Biochemist: The target is a DUF1449 family protein from Vibrio, possibly a single domain of it: SFYSSSFLNQHLSSVFLMVSELVSIPVNFYLSLYISAKLLSPLAPLFDKSKAFAKVDFIGMKAKVHSSEVNSQRGEIIVHHNGSEFLLDARILESDAPIEYGNDVVIVSLNKQKKYYIINQ

The starting nanobody, numbered sequentially along its chain, is: QVQLQESGGGLVQAGGSLRLSCAVSGSIYSIAYADWYRQAPGKQRELVASLYRNGDTDYADSVKGRFTITRDNAKNTVYLQMNSLKPEDTAVYYCHALVGLRYNPDRLDPYWGQGTQVTVSS

The two are predicted to dock like this:
Amino acid sequence: SFYSSSFLNQHLSSVFLMVSELVSIPVNFYLSLYISAKLLSPLAPLFDKSKAFAKVDFIGMKAKVHSSEVNSQRGEIIVHHNGSEFLLDARILESDAPIEYGNDVVIVSLNKQKKYYIINQ
Amino acid sequence: QVQLQESGGGLVQAGGSLRLSCAVSGSIYSIAYADWYRQAPGKQRELVASLYRNGDTDYADSVKGRFTITRDNAKNTVYLQMNSLKPEDTAVYYCHALVGLRYNPDRLDPYWGQGTQVTVSS
């Protein structure tokens, strides 16, 4: 006796359904990734703007000279704020005397072009 | 236009107290940093007290424990409470502040008051 045509069609139909289900999983996964990526896209500008807000938080704060000195051409300071330490590039005006390691200073302004803070004692 | 005006100076007997005020007028956003200096006749100007944006303070050793610097942001005024005054505290007291203007809050500019005389008699 031979297989009936109906029996072979039944097995082929089951395989087709199984393959269909297996293909739908990666398709749904891909759509989920695509939708997630699109939902996160509008948040990118917020991360850029948060960097700008951080610089404003230091102006007027107390810092300590961390490098051997701060002069008009080089130097680093440390600021303690909200339990964190921040290491910042700092300079003084050319007319001011260099400030040695460990001295307390106040942050007066930010030079945005060269990305350092101006300090005063 | 920003102006700093000191008040509260005058003549007081040794052991007495005075409170100096430094009122900041103008279209300001904030007083982010302030300090008091003093200059006695024939002497160099010296830093007396400092008040930072986050509320930290520093004092000269000669006044530590006797003087207190504070700020009232609602009145845009900085105070120097001076207790247990001594004749050597006699000087002109100057207010100095780093102030942010309303239209440019990212930059602090320095301003000075004209000074107020404090005289402590023995």

Structural biologist: All structures and binding effects here are computed, not measured in a laboratory.

Biochemist: What happens to the nanobody with proline in place of Tyr52 in CDR2 and isoleucine in place of Leu108 in CDR3?

Structural biologist: The pair is predicted to diminish binding. Neither this candidate nor the parent sequence docks reliably, so contacts cannot say why.

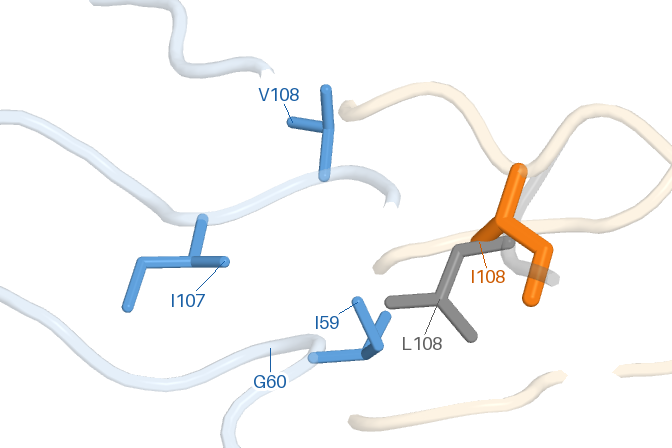
Isoleucine in place of Leu108 near target Ile59 and Val108, with old side chains gray, new ones orange and target residues blue. Only one of the repeated predictions is pictured each time, with dashes for its possible hydrogen bonds; the discussion ignores those that don't recur across predictions.

Biochemist: And serine in place of Tyr33 in CDR1, with isoleucine in place of Asp106 in CDR3?

Structural biologist: A predicted loss. An aromatic ring and a negative charge go together, with no dependable pose to interpret.

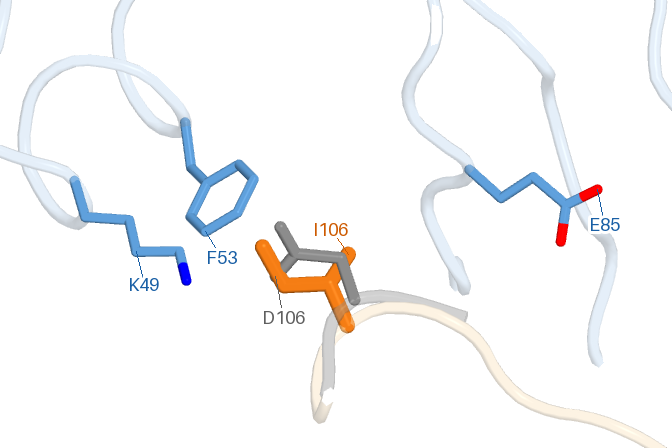
Isoleucine in place of Asp106, old binder superimposed, with target Lys49, Phe53 and Glu85.

Biochemist: What about leucine in place of Ala32 in CDR1, plus threonine in place of Tyr52?

Structural biologist: That is predicted to be deleterious, and the nanobody's placement stays uncertain.

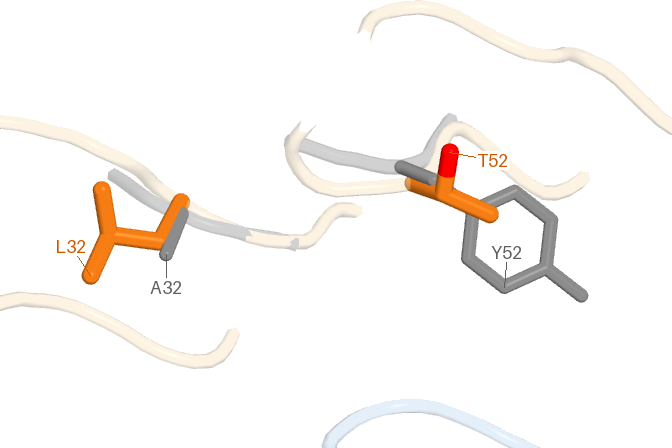
Threonine in place of Tyr52 and leucine in place of Ala32, old binder superimposed, with no target residue close enough to draw.

Biochemist: Suppose CDR1 takes tyrosine in place of Ala32 and phenylalanine in place of Tyr33, while CDR2 takes threonine in place of Arg53 and tryptophan in place of Asp56?

Structural biologist: Together they are predicted to diminish binding. The added aromatic surface yields no clear docking site.

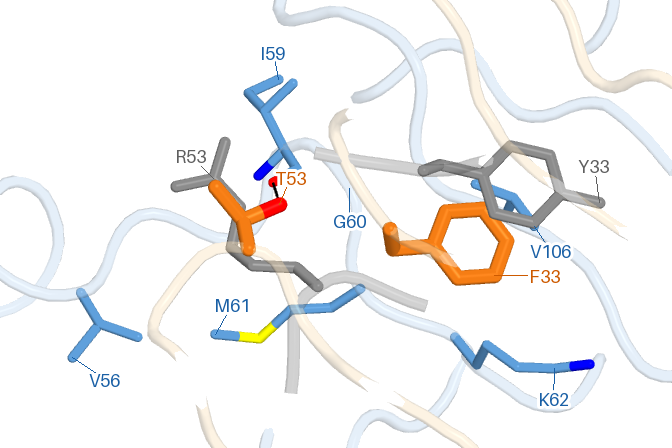
Threonine in place of Arg53 and phenylalanine in place of Tyr33, with target Ile59, Met61 and Val106.

Biochemist: Just glycine in place of Arg53?

Structural biologist: Also a predicted loss. Glycine removes a charge and loosens the backbone, but the models cannot show which matters.

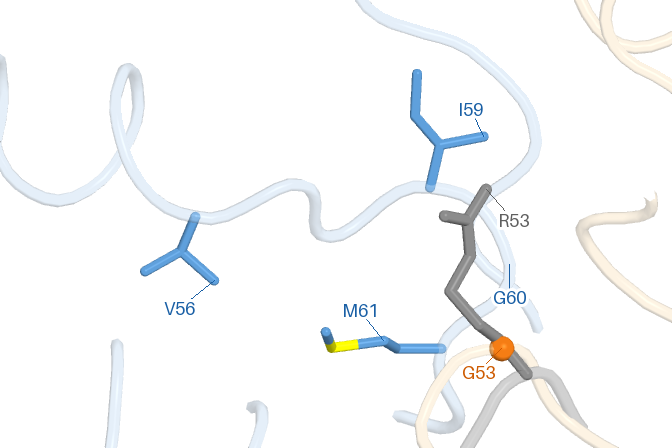
Glycine in place of Arg53, with target Val56, Ile59, Gly60 and Met61.

Biochemist: Isoleucine in place of Tyr52, alone?

Structural biologist: Trading the ring for a branched chain is predicted to be deleterious, with no trustworthy contacts to compare.

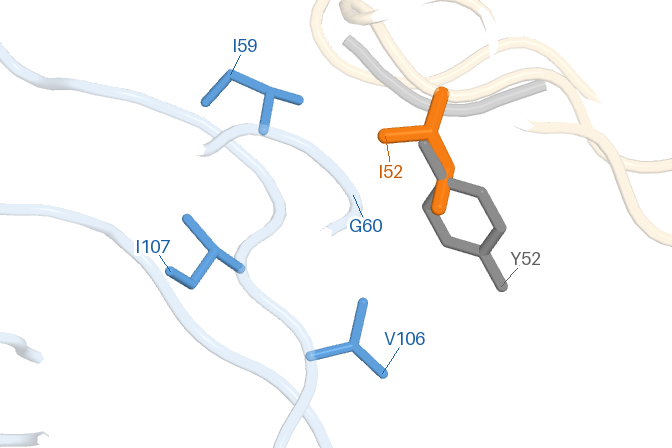
Isoleucine in place of Tyr52, old binder superimposed, with target Ile59, Gly60 and Val106.

Biochemist: How about aspartate in place of Tyr33 and phenylalanine in place of Tyr52?

Structural biologist: This candidate is predicted to diminish binding. Position 52 stays aromatic, but the docking remains unresolved.

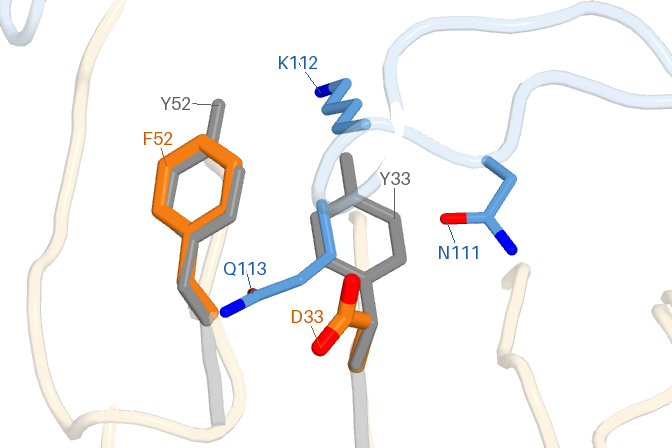
Phenylalanine in place of Tyr52 and aspartate in place of Tyr33, old binder superimposed, with target Asn111, Lys112 and Gln113.

Biochemist: Tryptophan in place of Asp58, in CDR2?

Structural biologist: Exchanging that small acid for a bulky ring brings a predicted loss, structurally unexplained.

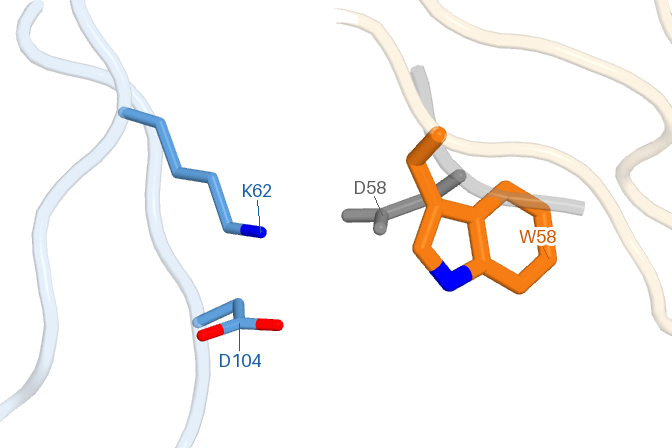
Tryptophan in place of Asp58, with target Lys62 and Asp104.

Biochemist: Consider changes across all three loops: phenylalanine in place of Tyr29, isoleucine in place of Tyr52, lysine in place of Arg53 and serine in place of Tyr103.

Structural biologist: The set is predicted to be deleterious. The pose is doubtful, and no single change can be blamed.

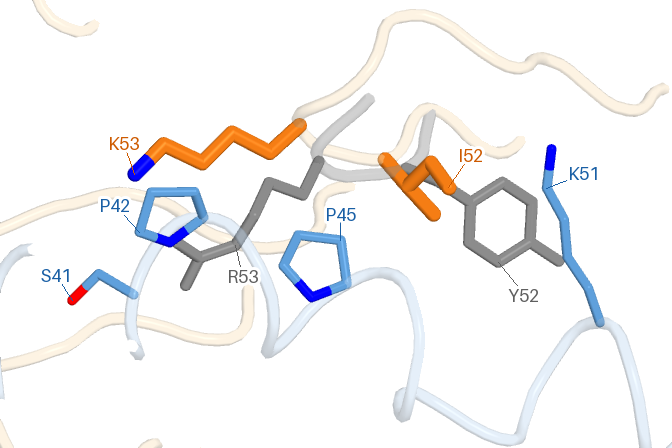
Lysine in place of Arg53 and isoleucine in place of Tyr52, old binder superimposed, with target Pro42, Pro45 and Lys51.

Biochemist: And phenylalanine in place of Tyr52, glutamine in place of Arg53, glutamate in place of Asp106 and phenylalanine in place of Leu108?

Structural biologist: These are mostly conservative, yet give a predicted loss and no settled interface.

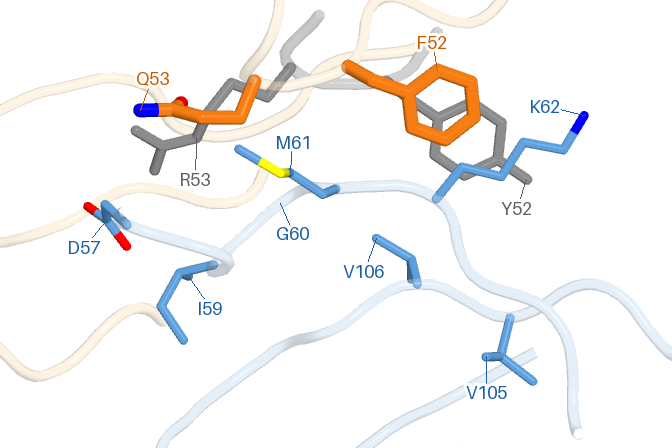
Glutamine in place of Arg53 and phenylalanine in place of Tyr52, with target Asp57, Met61 and Val106.

Biochemist: What does histidine in place of Tyr52 do?

Structural biologist: The smaller, more polar ring is predicted to diminish binding, again without a credible pose. The starting nanobody remains the parent sequence.

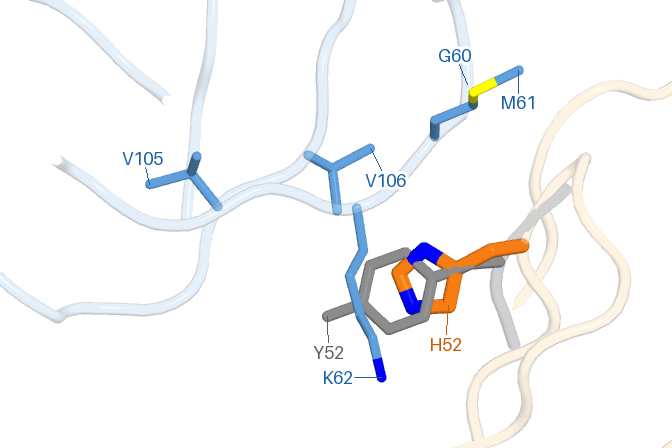
Histidine in place of Tyr52, with target Met61, Lys62 and Val106.

Biochemist: What about arginine in place of Ser30 in CDR1, with serine in place of Leu108?

Structural biologist: The pair is predicted to boost binding, and a defined pose emerges. The nanobody's Arg30 forms a salt bridge with target Asp57, while its Ser108 hydrogen-bonds to the backbone of Val108 in a target strand. Leucine's side chain cannot make such a bond. Either change, or both, may anchor the complex, and both enter the parent sequence.

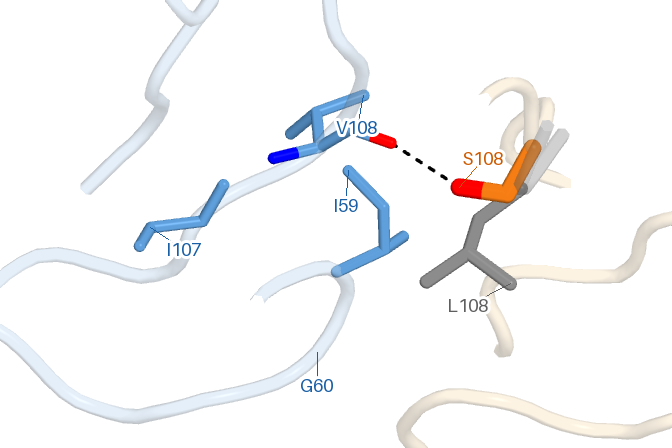
Serine in place of Leu108, with target Ile59, Ile107 and Val108.

Biochemist: On that background, phenylalanine in place of Tyr33 and proline in place of Tyr52?

Structural biologist: A large predicted loss. In the parent sequence, both tyrosines rest against target Val106, and Tyr52 also meets target Lys62. The candidate no longer docks convincingly. Proline removes a broad ring and constrains the backbone, making it the likelier cause, though the changes are not separated. Both tyrosines stay.

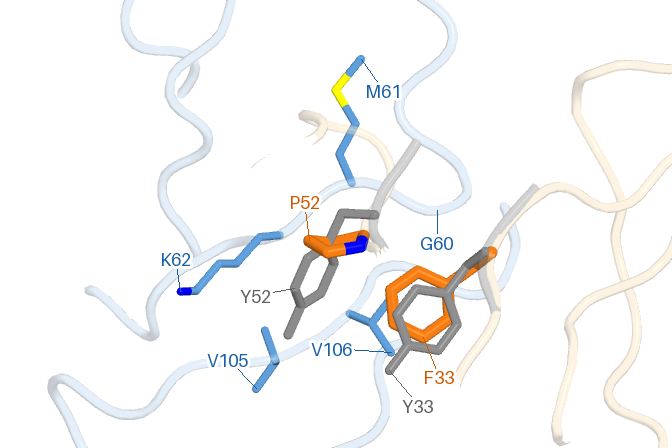
Phenylalanine in place of Tyr33 and proline in place of Tyr52, laid onto the parent sequence's pose, with target Lys62 and Val106.

Biochemist: Leucine in place of Asn54, in CDR2?

Structural biologist: This single change is predicted to boost binding greatly. Asn54 only grazes target His80, whereas leucine lies against target Met61, a good hydrophobic partner. The nanobody's Arg53 also gains a hydrogen bond to the backbone of target Asp57, and its Asp56 now contacts target Lys62. Better seating of the whole loop may explain the effect. Leu54 joins the parent sequence.

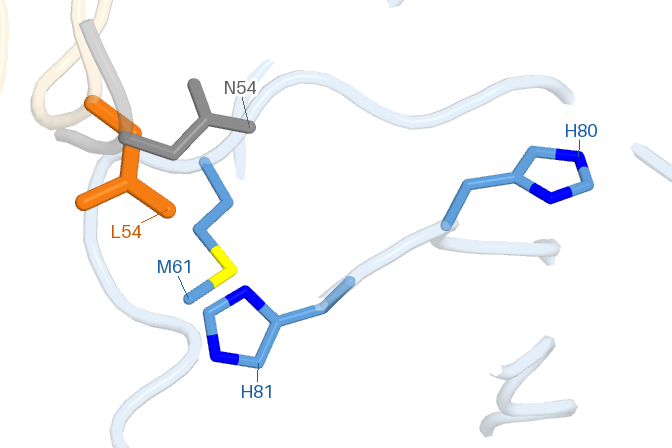
Leucine in place of Asn54, with target Met61, His80 and His81.

Biochemist: Then lysine in place of Tyr33, asparagine in place of Leu54, leucine in place of Asp56 and serine in place of Gly100 in CDR3?

Structural biologist: The combination is predicted to be beneficial and becomes the parent sequence. The restored Asn54 keeps leucine's contact with target Met61 and adds hydrogen bonds to the backbone of target Lys62 and His80. So loop seating may matter more than hydrophobicity at this position.

The nanobody's Lys33 takes over tyrosine's contact with target Val106, presumably through its hydrocarbon stem. Its Leu56 lies along target Lys62, as aspartate does, and its Ser100 just brushes target Ile59. Elsewhere, its Arg30 gains contact with that isoleucine, and its Asp58 no longer sits near the like charge of target Asp104. No one change can take the credit.

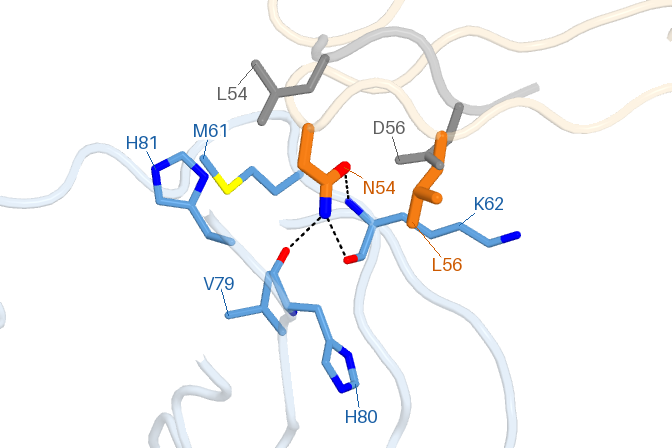
Asparagine in place of Leu54 and leucine in place of Asp56, with target Met61, Lys62 and His80.

Biochemist: And arginine in place of Asp106, with asparagine in place of Ser108?

Structural biologist: That is predicted to be strongly deleterious. The nanobody's Asp106 nestles against target Leu110 and Lys112, pairing backbones with the former and forming a salt bridge with the latter. Arginine loses these contacts and puts a positive charge beside the lysine. Asn108 still hydrogen-bonds to the backbone of target Val108, but loses serine's backbone-to-backbone bond there.

The nanobody's Arg30 and Ala32 also leave target Ile59, and its Asp58 again approaches target Asp104. Charge repulsion and disrupted strand pairing probably contribute, in unknown shares. Neither change is kept.

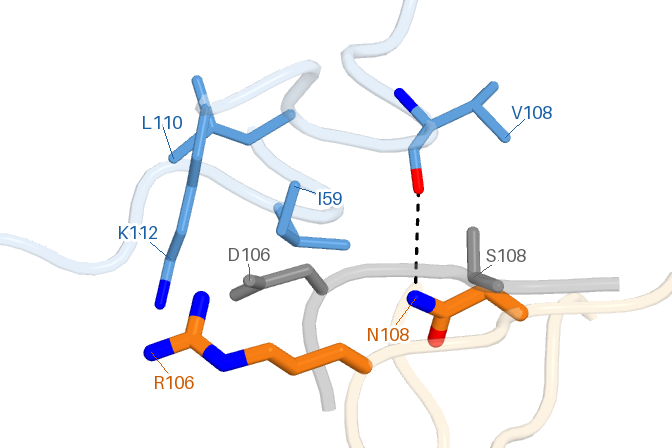
Arginine in place of Asp106 and asparagine in place of Ser108, with target Val108, Leu110 and Lys112.

Biochemist: Which design comes out best overall?

Structural biologist: The one carrying Arg30, Lys33, Leu56, Ser100 and Ser108, with its original Asn54 restored. It shows a large predicted gain over the start and a confidently modelled interface: QVQLQESGGGLVQAGGSLRLSCAVSGSIYRIAKADWYRQAPGKQRELVASLYRNGLTDYADSVKGRFTITRDNAKNTVYLQMNSLKPEDTAVYYCHALVSLRYNPDRSDPYWGQGTQVTVSS

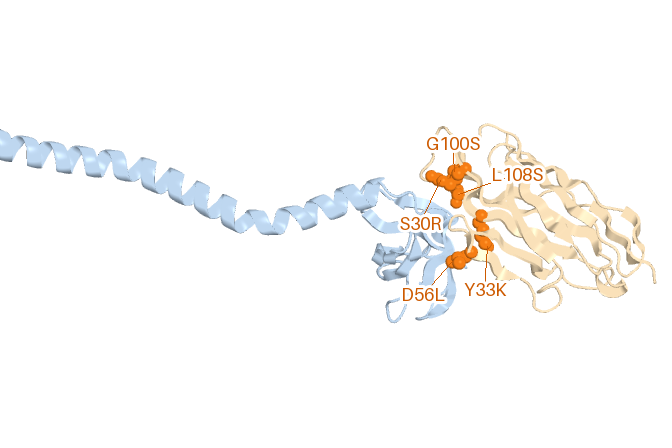
The whole final complex, target pale blue and binder pale orange, with side chains that differ from the start as orange spheres.

Biochemist: What does this target want from a binder?

Structural biologist: The predictions favor hydrogen bonds to its strand backbones, supported by complementary charges. The nanobody's Asp106 and small, polar Ser108 pair with target Leu110 and Val108, while its Arg53 pairs with target Gly60. Positive side chains at nanobody positions 30 and 53 suit target Asp57, and acids at 58 and 106 suit target Lys62 and Lys112, respectively.

Nonpolar surface completes the fit. The nanobody's Tyr52 spans target Met61, Lys62 and Val106, with its Lys33 and Leu98 also covering that valine, its Leu56 along Lys62, and its Arg30 and Ala32 against target Ile59. Nanobody position 54 can meet target Met61 with leucine or, in the best design's context, asparagine.

The predictions discourage replacing the nanobody's Tyr52, Arg53 or Asp58, although most of that evidence comes from uncertain poses. They also argue against placing positive charge beside target Lys112 or disturbing CDR3's backbone pairing.